Mutations in a minibinder against a MoaD/ThiS family protein

The target was a MoaD/ThiS family protein from Candidatus Poseidoniales.

Target sequence: MRTAECVDKLPLQSINMNDGEPHSIIVLTFGPLAEKLGWKRKEHLIRQNTSISDVVESIGLTLNQQKGLLFAVNGSQCKSDVKLQPGDELALLPPVSGG

Starting binder sequence: SREDLEELLSLAERLSKASEKLRRQYENFKKHYKDVVAFYADDNGFYAELKNGNKVPIVGPEPKGEPYPMDIEDFVKVVRYQFSGILKELQ

The predicted pose of the binder on its target:
Amino acid sequence: MRTAECVDKLPLQSINMNDGEPHSIIVLTFGPLAEKLGWKRKEHLIRQNTSISDVVESIGLTLNQQKGLLFAVNGSQCKSDVKLQPGDELALLPPVSGG
Amino acid sequence: SREDLEELLSLAERLSKASEKLRRQYENFKKHYKDVVAFYADDNGFYAELKNGNKVPIVGPEPKGEPYPMDIEDFVKVVRYQFSGILKELQ
Repeated sequence: MRTAECVDKLPLQSINMNDGEPHSIIVLTFGPLAEKLGWKRKEHLIRQNTSISDVVESIGLTLNQQKGLLFAVNGSQCKSDVKLQPGDELALLPPVSGG
Repeated sequence: SREDLEELLSLAERLSKASEKLRRQYENFKKHYKDVVAFYADDNGFYAELKNGNKVPIVGPEPKGEPYPMDIEDFVKVVRYQFSGILKELQ
């Protein structure tokens, strides 16, 4: 599947999880999405094996808001099925078709 | 801020090595960057608006679609992240 389609995303080698201990990422939003949500940066709690799509669902984006949305983890564009690690920065990028 | 604009110019310069089209876009943007008053993106690319109202492409494909404005801090991040793969290859 497309779990490793980030340009430099690696397997989850650094998971050292206590299952009861929450971990967090930083979510960044831009453009119309940020305006609609009312925030541009937010700390978001995750558990082990949380994907980008899980976070998008947790944030509560409408289907329309999700359409064409692009993602970057730690500055590298990724697919929505990529798994997140504690300390990751997830950017929800406005859709711009690539060249 | 001026620091963000200089970072954007640096990103555009790095991207300019990817194609002749991007090189021309960079050279044109470099010529006019001090006159930039606003930044926009659309489904196709990234643009600057000049004091005279003209829009110039910065990076990416030719403009298409409905532009939306962005402040420069956000604009720089979006450009950097959107083109992260190309920027890695170009160093």

All structures and binding effects described here were computed, and none was measured.

The mutant combining alanine 41 to leucine with glycine 85 to proline was predicted to bind better than the starting binder. Neither original residue had a steady contact with the target. Leu41, in the binder's first strand, now lay against target Pro94, and Pro85, in its third helix, against target Gln77. The backbone of binder Gln82 gained a hydrogen bond to target Gln77, while binder Tyr68 and Val78 lost touch with target Pro94 and Leu93, respectively. The added nonpolar contact may explain the gain, although the two mutations were not tested separately. This mutant became the parent sequence.

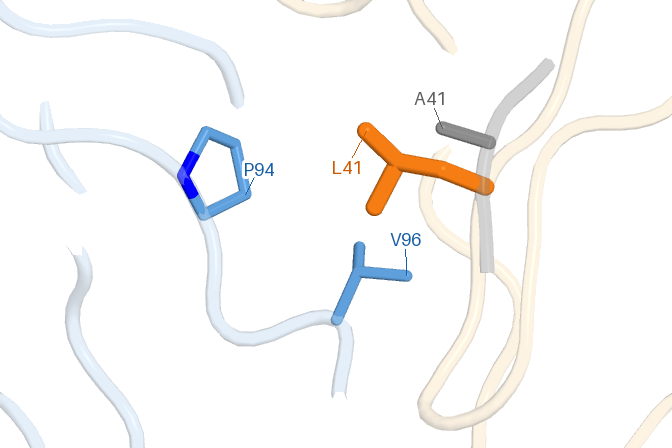
Alanine 41 to leucine near target Pro94 and Val96, with the old side chain in gray, the new one in orange and target residues in blue. In every panel, a dashed line is a polar contact in that particular model; some don't hold up in repeat predictions, and the text doesn't count them.

Where valine 56 was changed to isoleucine, predicted affinity was preserved. Neither side chain, in the binder's third strand, made a steady contact with the target, and the parent sequence was retained.

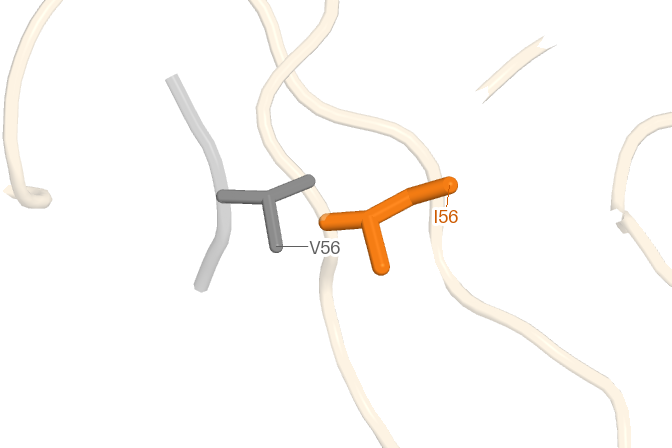
Valine 56 to isoleucine, with no target residue near enough to be drawn.

For aspartate 74 to methionine, computed binding was far weaker than that of the parent sequence. Asp74, in the third helix, had rested against target Phe30 and formed a salt bridge with target Lys40. The mutant could not be placed reliably on the target, so its contacts were unknown. Methionine is uncharged, and loss of the salt bridge was a plausible cause. Asp74 was kept.

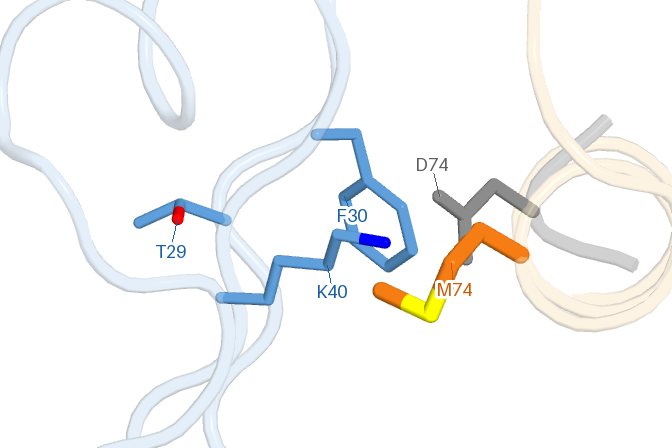
Aspartate 74 to methionine, with target Thr29, Phe30 and Lys40.

After lysine 77 to proline and tyrosine 81 to tryptophan, the binder was predicted to hold the target far more loosely, and no dependable complex emerged. In the parent's third helix, Lys77 lay against target Phe30, while Tyr81 covered target Ala72, Gly75, Ala91 and Leu93 and hydrogen-bonded to target Glu89. Proline may have disrupted the helix, and tryptophan is bulkier and lacks the tyrosine hydroxyl. Either could have been responsible, and both were discarded.

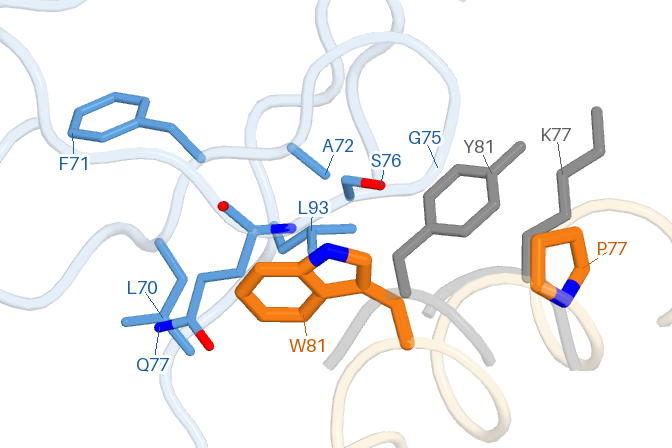
Tyrosine 81 to tryptophan and lysine 77 to proline, with target residues including Leu70, Ala72, Gly75 and Leu93.

Introducing tyrosine 68 to methionine and aspartate 71 to serine, both in a binder loop, loosened the modelled grip on the target. Met68 preserved the contact with target Pro32 and also reached Glu35, but Ser71 lost the salt bridge that aspartate had made with target Lys40. Binder Asp43 and Asn44 also lost their hydrogen bonds to target Ser97 and Gly98. The missing charge may have contributed, but it was not tested alone. Neither mutation was kept.

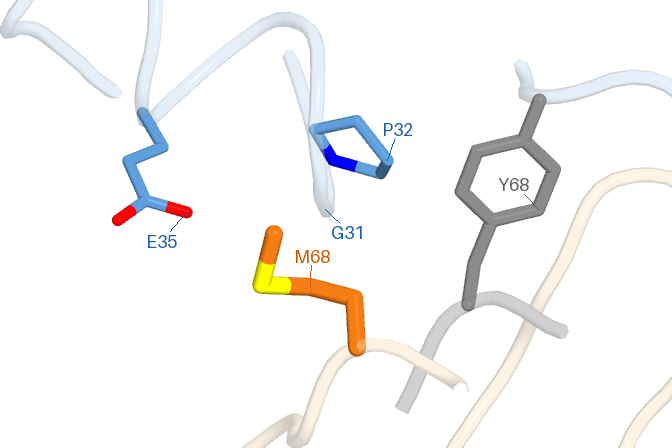
Tyrosine 68 to methionine, with target Gly31, Pro32 and Glu35.

The aspartate 74 to glutamate mutant was expected to bind worse and was dropped. Glu74 still touched target Phe30 and paired with target Lys40, and binder Lys77 gained a salt bridge to target Glu89. However, binder Asp71 lost its own bridge to target Lys40, and hydrogen bonds from binder Asn44 to target Gly98 and from binder Gln82 to target Val96 disappeared. Together with the methionine result, this suggested that the position needed both a negative charge and the short reach of aspartate.

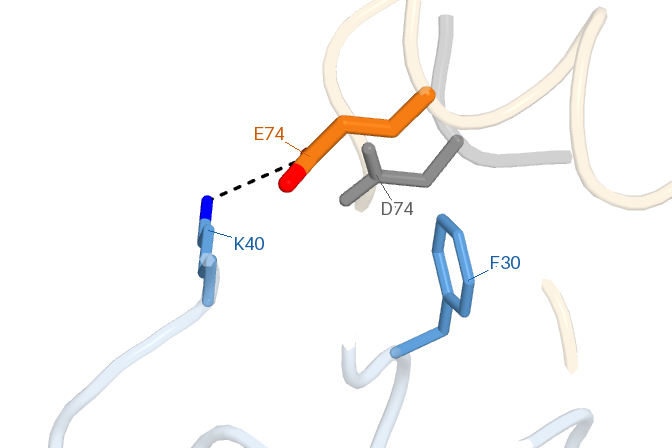
Aspartate 74 to glutamate, with target Phe30 and Lys40.

With valine 78 to phenylalanine, in the third helix, predicted affinity slipped. Valine had contacted target Phe30 and Pro94, and the ring extended this to Leu93 and Val96. Binder Lys77 again paired with target Glu89, but binder Leu41 lost target Pro94, binder Asp74 lost target Phe30, and binder Gln82 lost its hydrogen bond to target Val96. The larger side chain appeared to make its contacts at the expense of its neighbors, and Val78 was retained.

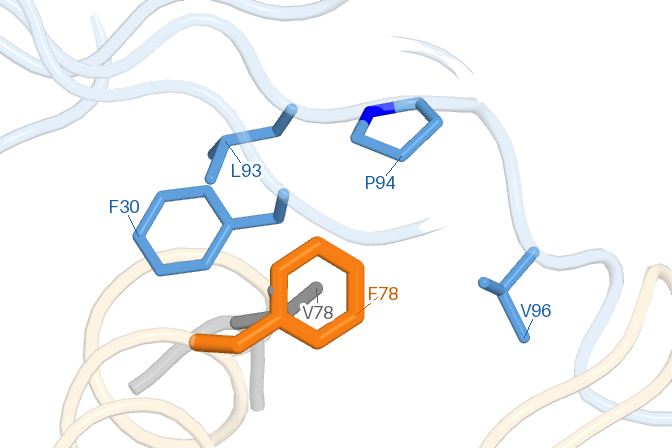
Valine 78 to phenylalanine, with target Phe30, Leu93, Pro94 and Val96.

For asparagine 44 to methionine together with tyrosine 81 to glutamine, computed binding was much weaker than that of the parent, and the binder's position on the target was uncertain. Asn44, in a loop, had bonded to target Gly98 through its backbone, which methionine could in principle also do. Glutamine, however, lacks the ring that had covered target Ala72, Gly75, Ala91 and Leu93. This made the loss of Tyr81 a plausible but unproven cause. The mutant was set aside.

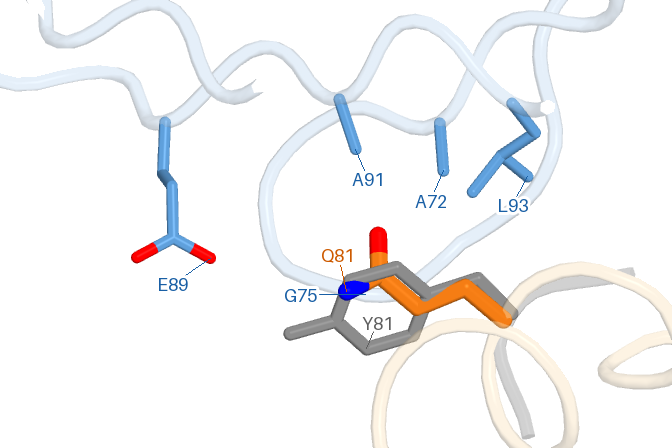
Tyrosine 81 to glutamine, with target Ala72, Gly75, Glu89, Ala91 and Leu93.

After phenylalanine 46 to tyrosine and serine 84 to alanine, the binder was expected to hold on more loosely than the parent. Tyr46, in the second strand, still met target Val96. Ala84, in the third helix, lacked the hydroxyl that had bonded to the backbone of target Gln77 and only grazed target Gly75. Binder Asp43, Asn44 and Gln82 also lost hydrogen bonds to the target's Val96 to Gly98 stretch. This mutant could not separate the two effects, and it was not carried forward.

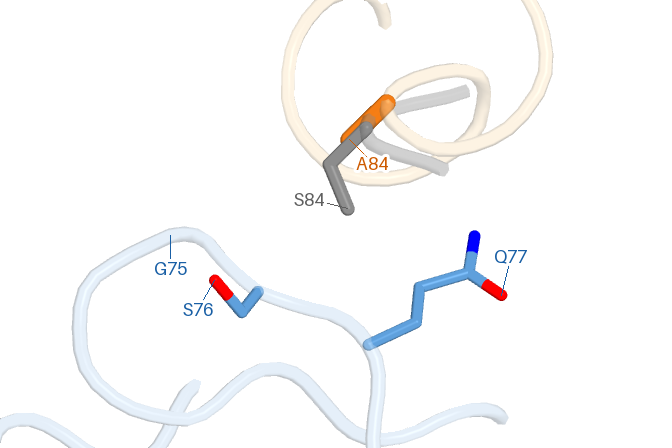
Serine 84 to alanine, with target Gly75, Ser76 and Gln77.

Placing lysine 55 to leucine on the parent sequence improved its predicted grip. Neither residue at this third-strand position had a steady contact with the target, so the contacts did not explain the gain. The mutant became the new parent sequence.

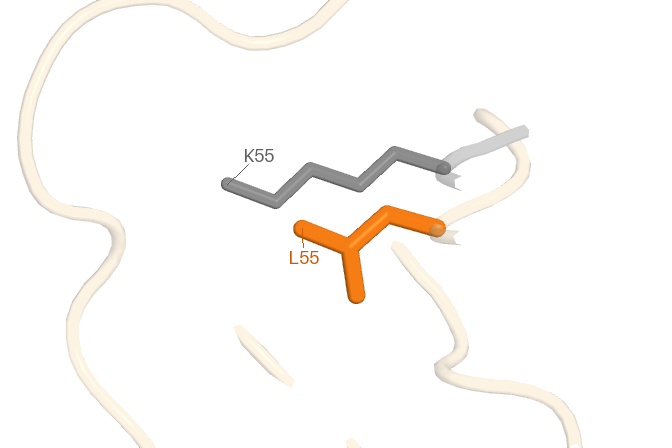
Lysine 55 to leucine, with no target residue within drawing range.

The glutamine 82 to threonine mutant was predicted to bind better than that parent. Thr82, in the third helix, kept the backbone hydrogen bond to target Gln77 but gave up the bond that glutamine had made to the backbone of target Val96. Binder Val59 gained a contact with target Gly98. The shorter side chain may have let the target's C-terminal tail settle closer to the binder's strands. This mutant was adopted as the parent sequence.

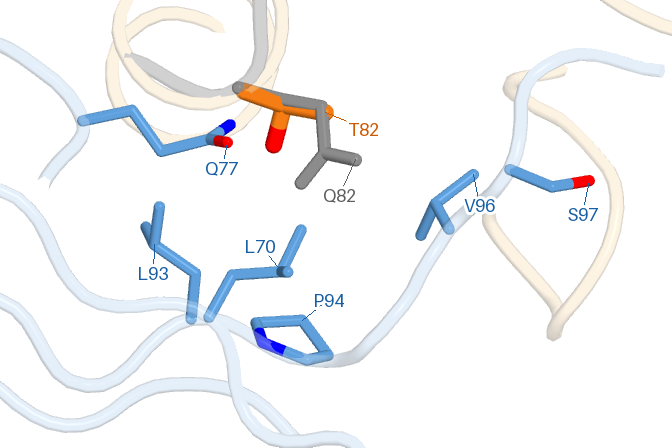
Glutamine 82 to threonine, with target residues including Leu70, Gln77, Leu93 and Val96.

Where aspartate 43 to glutamate accompanied phenylalanine 46 to tyrosine, modelled affinity fell. Glu43, in a loop, kept the backbone hydrogen bonds to target Ser97, and Tyr46 remained against target Val96. The unchanged contacts offered no explanation, and the parent was retained.

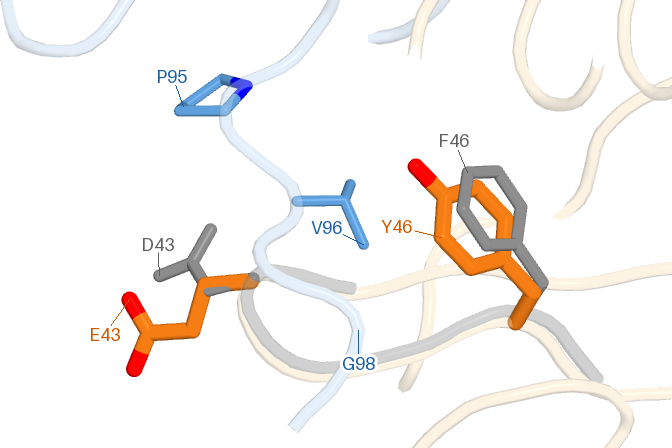
Aspartate 43 to glutamate and phenylalanine 46 to tyrosine, with target Pro95, Val96 and Gly98.

For phenylalanine 46 to arginine, computed binding was far weaker than that of the parent. Phenylalanine had rested on target Val96, whereas arginine only brushed Pro95 and Val96. Binder Leu41 also lost target Val96, and binder Asn44 gained a hydrogen bond to target Ser97 but lost its backbone bonds to Gly98 and Gly99. A charged side chain apparently suited this nonpolar site poorly, and Phe46 was kept.

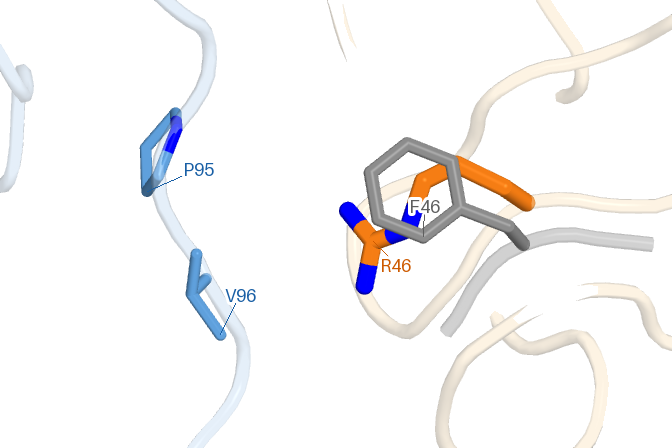
Phenylalanine 46 to arginine, with target Pro95 and Val96.

After aspartate 43 to glutamate alone, the binder was predicted to hold on about as tightly as the parent, which remained unchanged. The bonds to target Ser97 persisted, as expected for contacts made through the binder's backbone. This pointed to Tyr46 as the likely liability in the earlier pairing with Glu43. As with arginine, added polarity beside target Val96 may have been unfavorable.

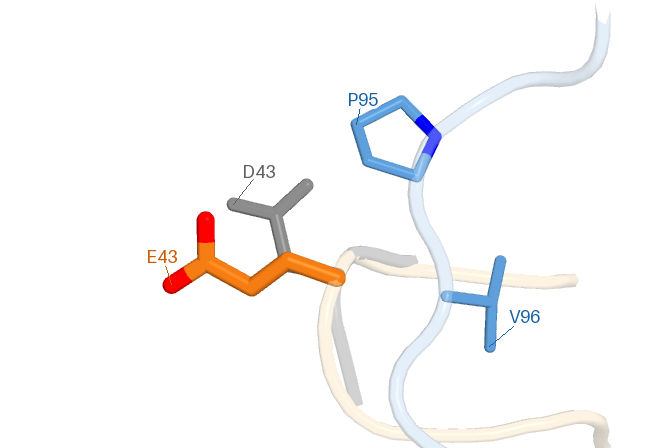
Aspartate 43 to glutamate, with target Pro95 and Val96.

Combining aspartate 43 to glutamate with valine 79 to phenylalanine left the modelled grip essentially unchanged. Glu43 again bonded to target Ser97, and neither residue at position 79, in the third helix, steadily engaged the target. Binder Met70 lost its contact with target Phe30 at no evident cost. Neither mutation was adopted.

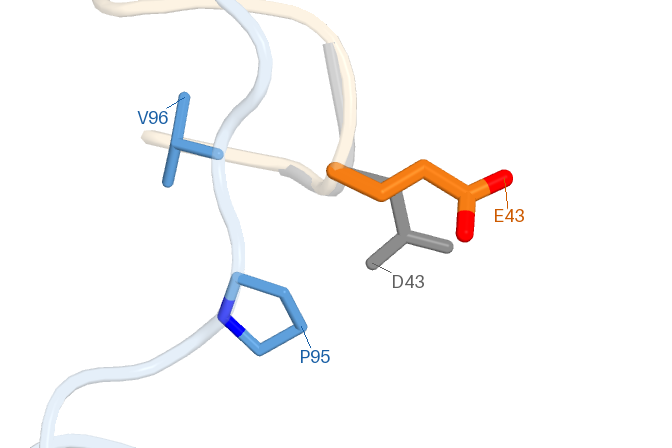
Aspartate 43 to glutamate in the double mutant, with target Pro95 and Val96.

The mutant carrying glycine 45 to tyrosine and valine 59 to tyrosine was expected to bind far worse. Gly45, in the second strand, had lightly touched target Val96, but Tyr45 made no steady contact. In the third strand, Tyr59 met target Val96 where valine had met Gly98. Binder Asn44 now lay along target Pro95 to Ser97, but it and binder Asp43 lost their backbone pairing with the tail, and binder Leu41 lost target Val96. One or both rings had probably displaced the tail, and the mutant was discarded.

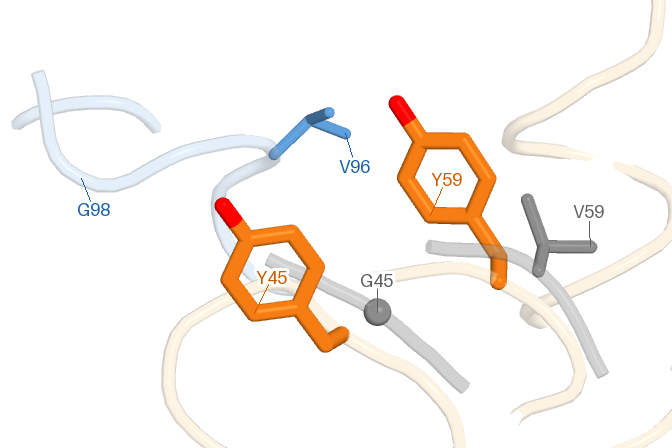
Valine 59 to tyrosine and glycine 45 to tyrosine, with target Val96 and Gly98.

Where the binder's glutamate 89 was changed to leucine, predicted affinity declined. Neither residue, in the third helix, had a steady target contact. Binder Leu41 lost touch with target Val96, but the link to this mutation was unclear. The parent sequence was retained.

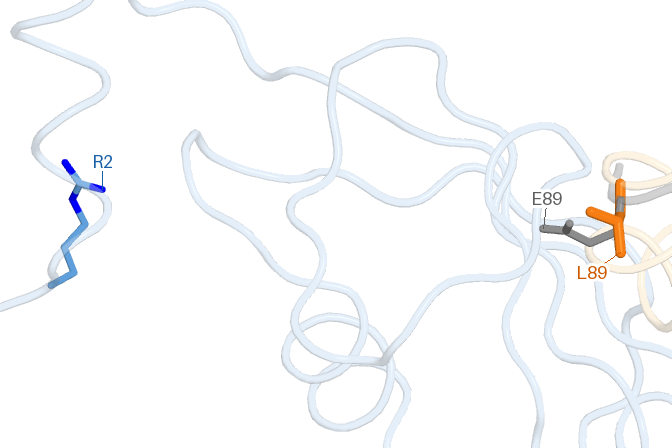
Binder glutamate 89 to leucine, with target Arg2.

The best design therefore carried alanine 41 to leucine, lysine 55 to leucine, glutamine 82 to threonine and glycine 85 to proline. It was predicted to bind far better than the starting binder, with a confidently modelled interface.

Final binder sequence: SREDLEELLSLAERLSKASEKLRRQYENFKKHYKDVVAFYLDDNGFYAELKNGNLVPIVGPEPKGEPYPMDIEDFVKVVRYTFSPILKELQ

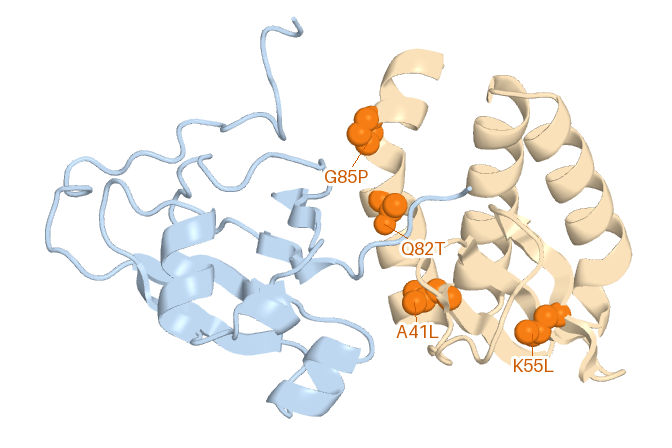
The final complex, with the target in pale blue, the binder in pale orange and the side chains that differ from the start as orange spheres.

Overall, the predictions favored a binder that cradled the target's C-terminal tail. Nonpolar side chains at binder positions 41, 46 and 59 met target Pro94, Val96 and Gly98, while the backbone at positions 43 and 44 paired with target Ser97 to Gly99. Phenylalanine was preferred at 46, and either aspartate or glutamate served at 43. Around target Phe30 and Lys40, the favored arrangement was a compact valine at binder position 78 and a short acid at 74, alongside Asp71. Binder Tyr81 covered target Ala72, Gly75, Ala91 and Leu93 and bonded to target Glu89, and binder Thr82, Ser84 and Pro85 engaged target Gln77. Of these four, only the preference for threonine was established by a single mutation.

The predictions disfavored polar or charged replacements at binder position 46, a longer or uncharged residue at 74, an aromatic ring at 78 and leucine at 89. Double mutants also argued against tyrosines at 45 and 59, proline at 77 and replacement of Tyr81, without isolating any of them. New contacts did not help when they came at the cost of the backbone pairing with the target's tail.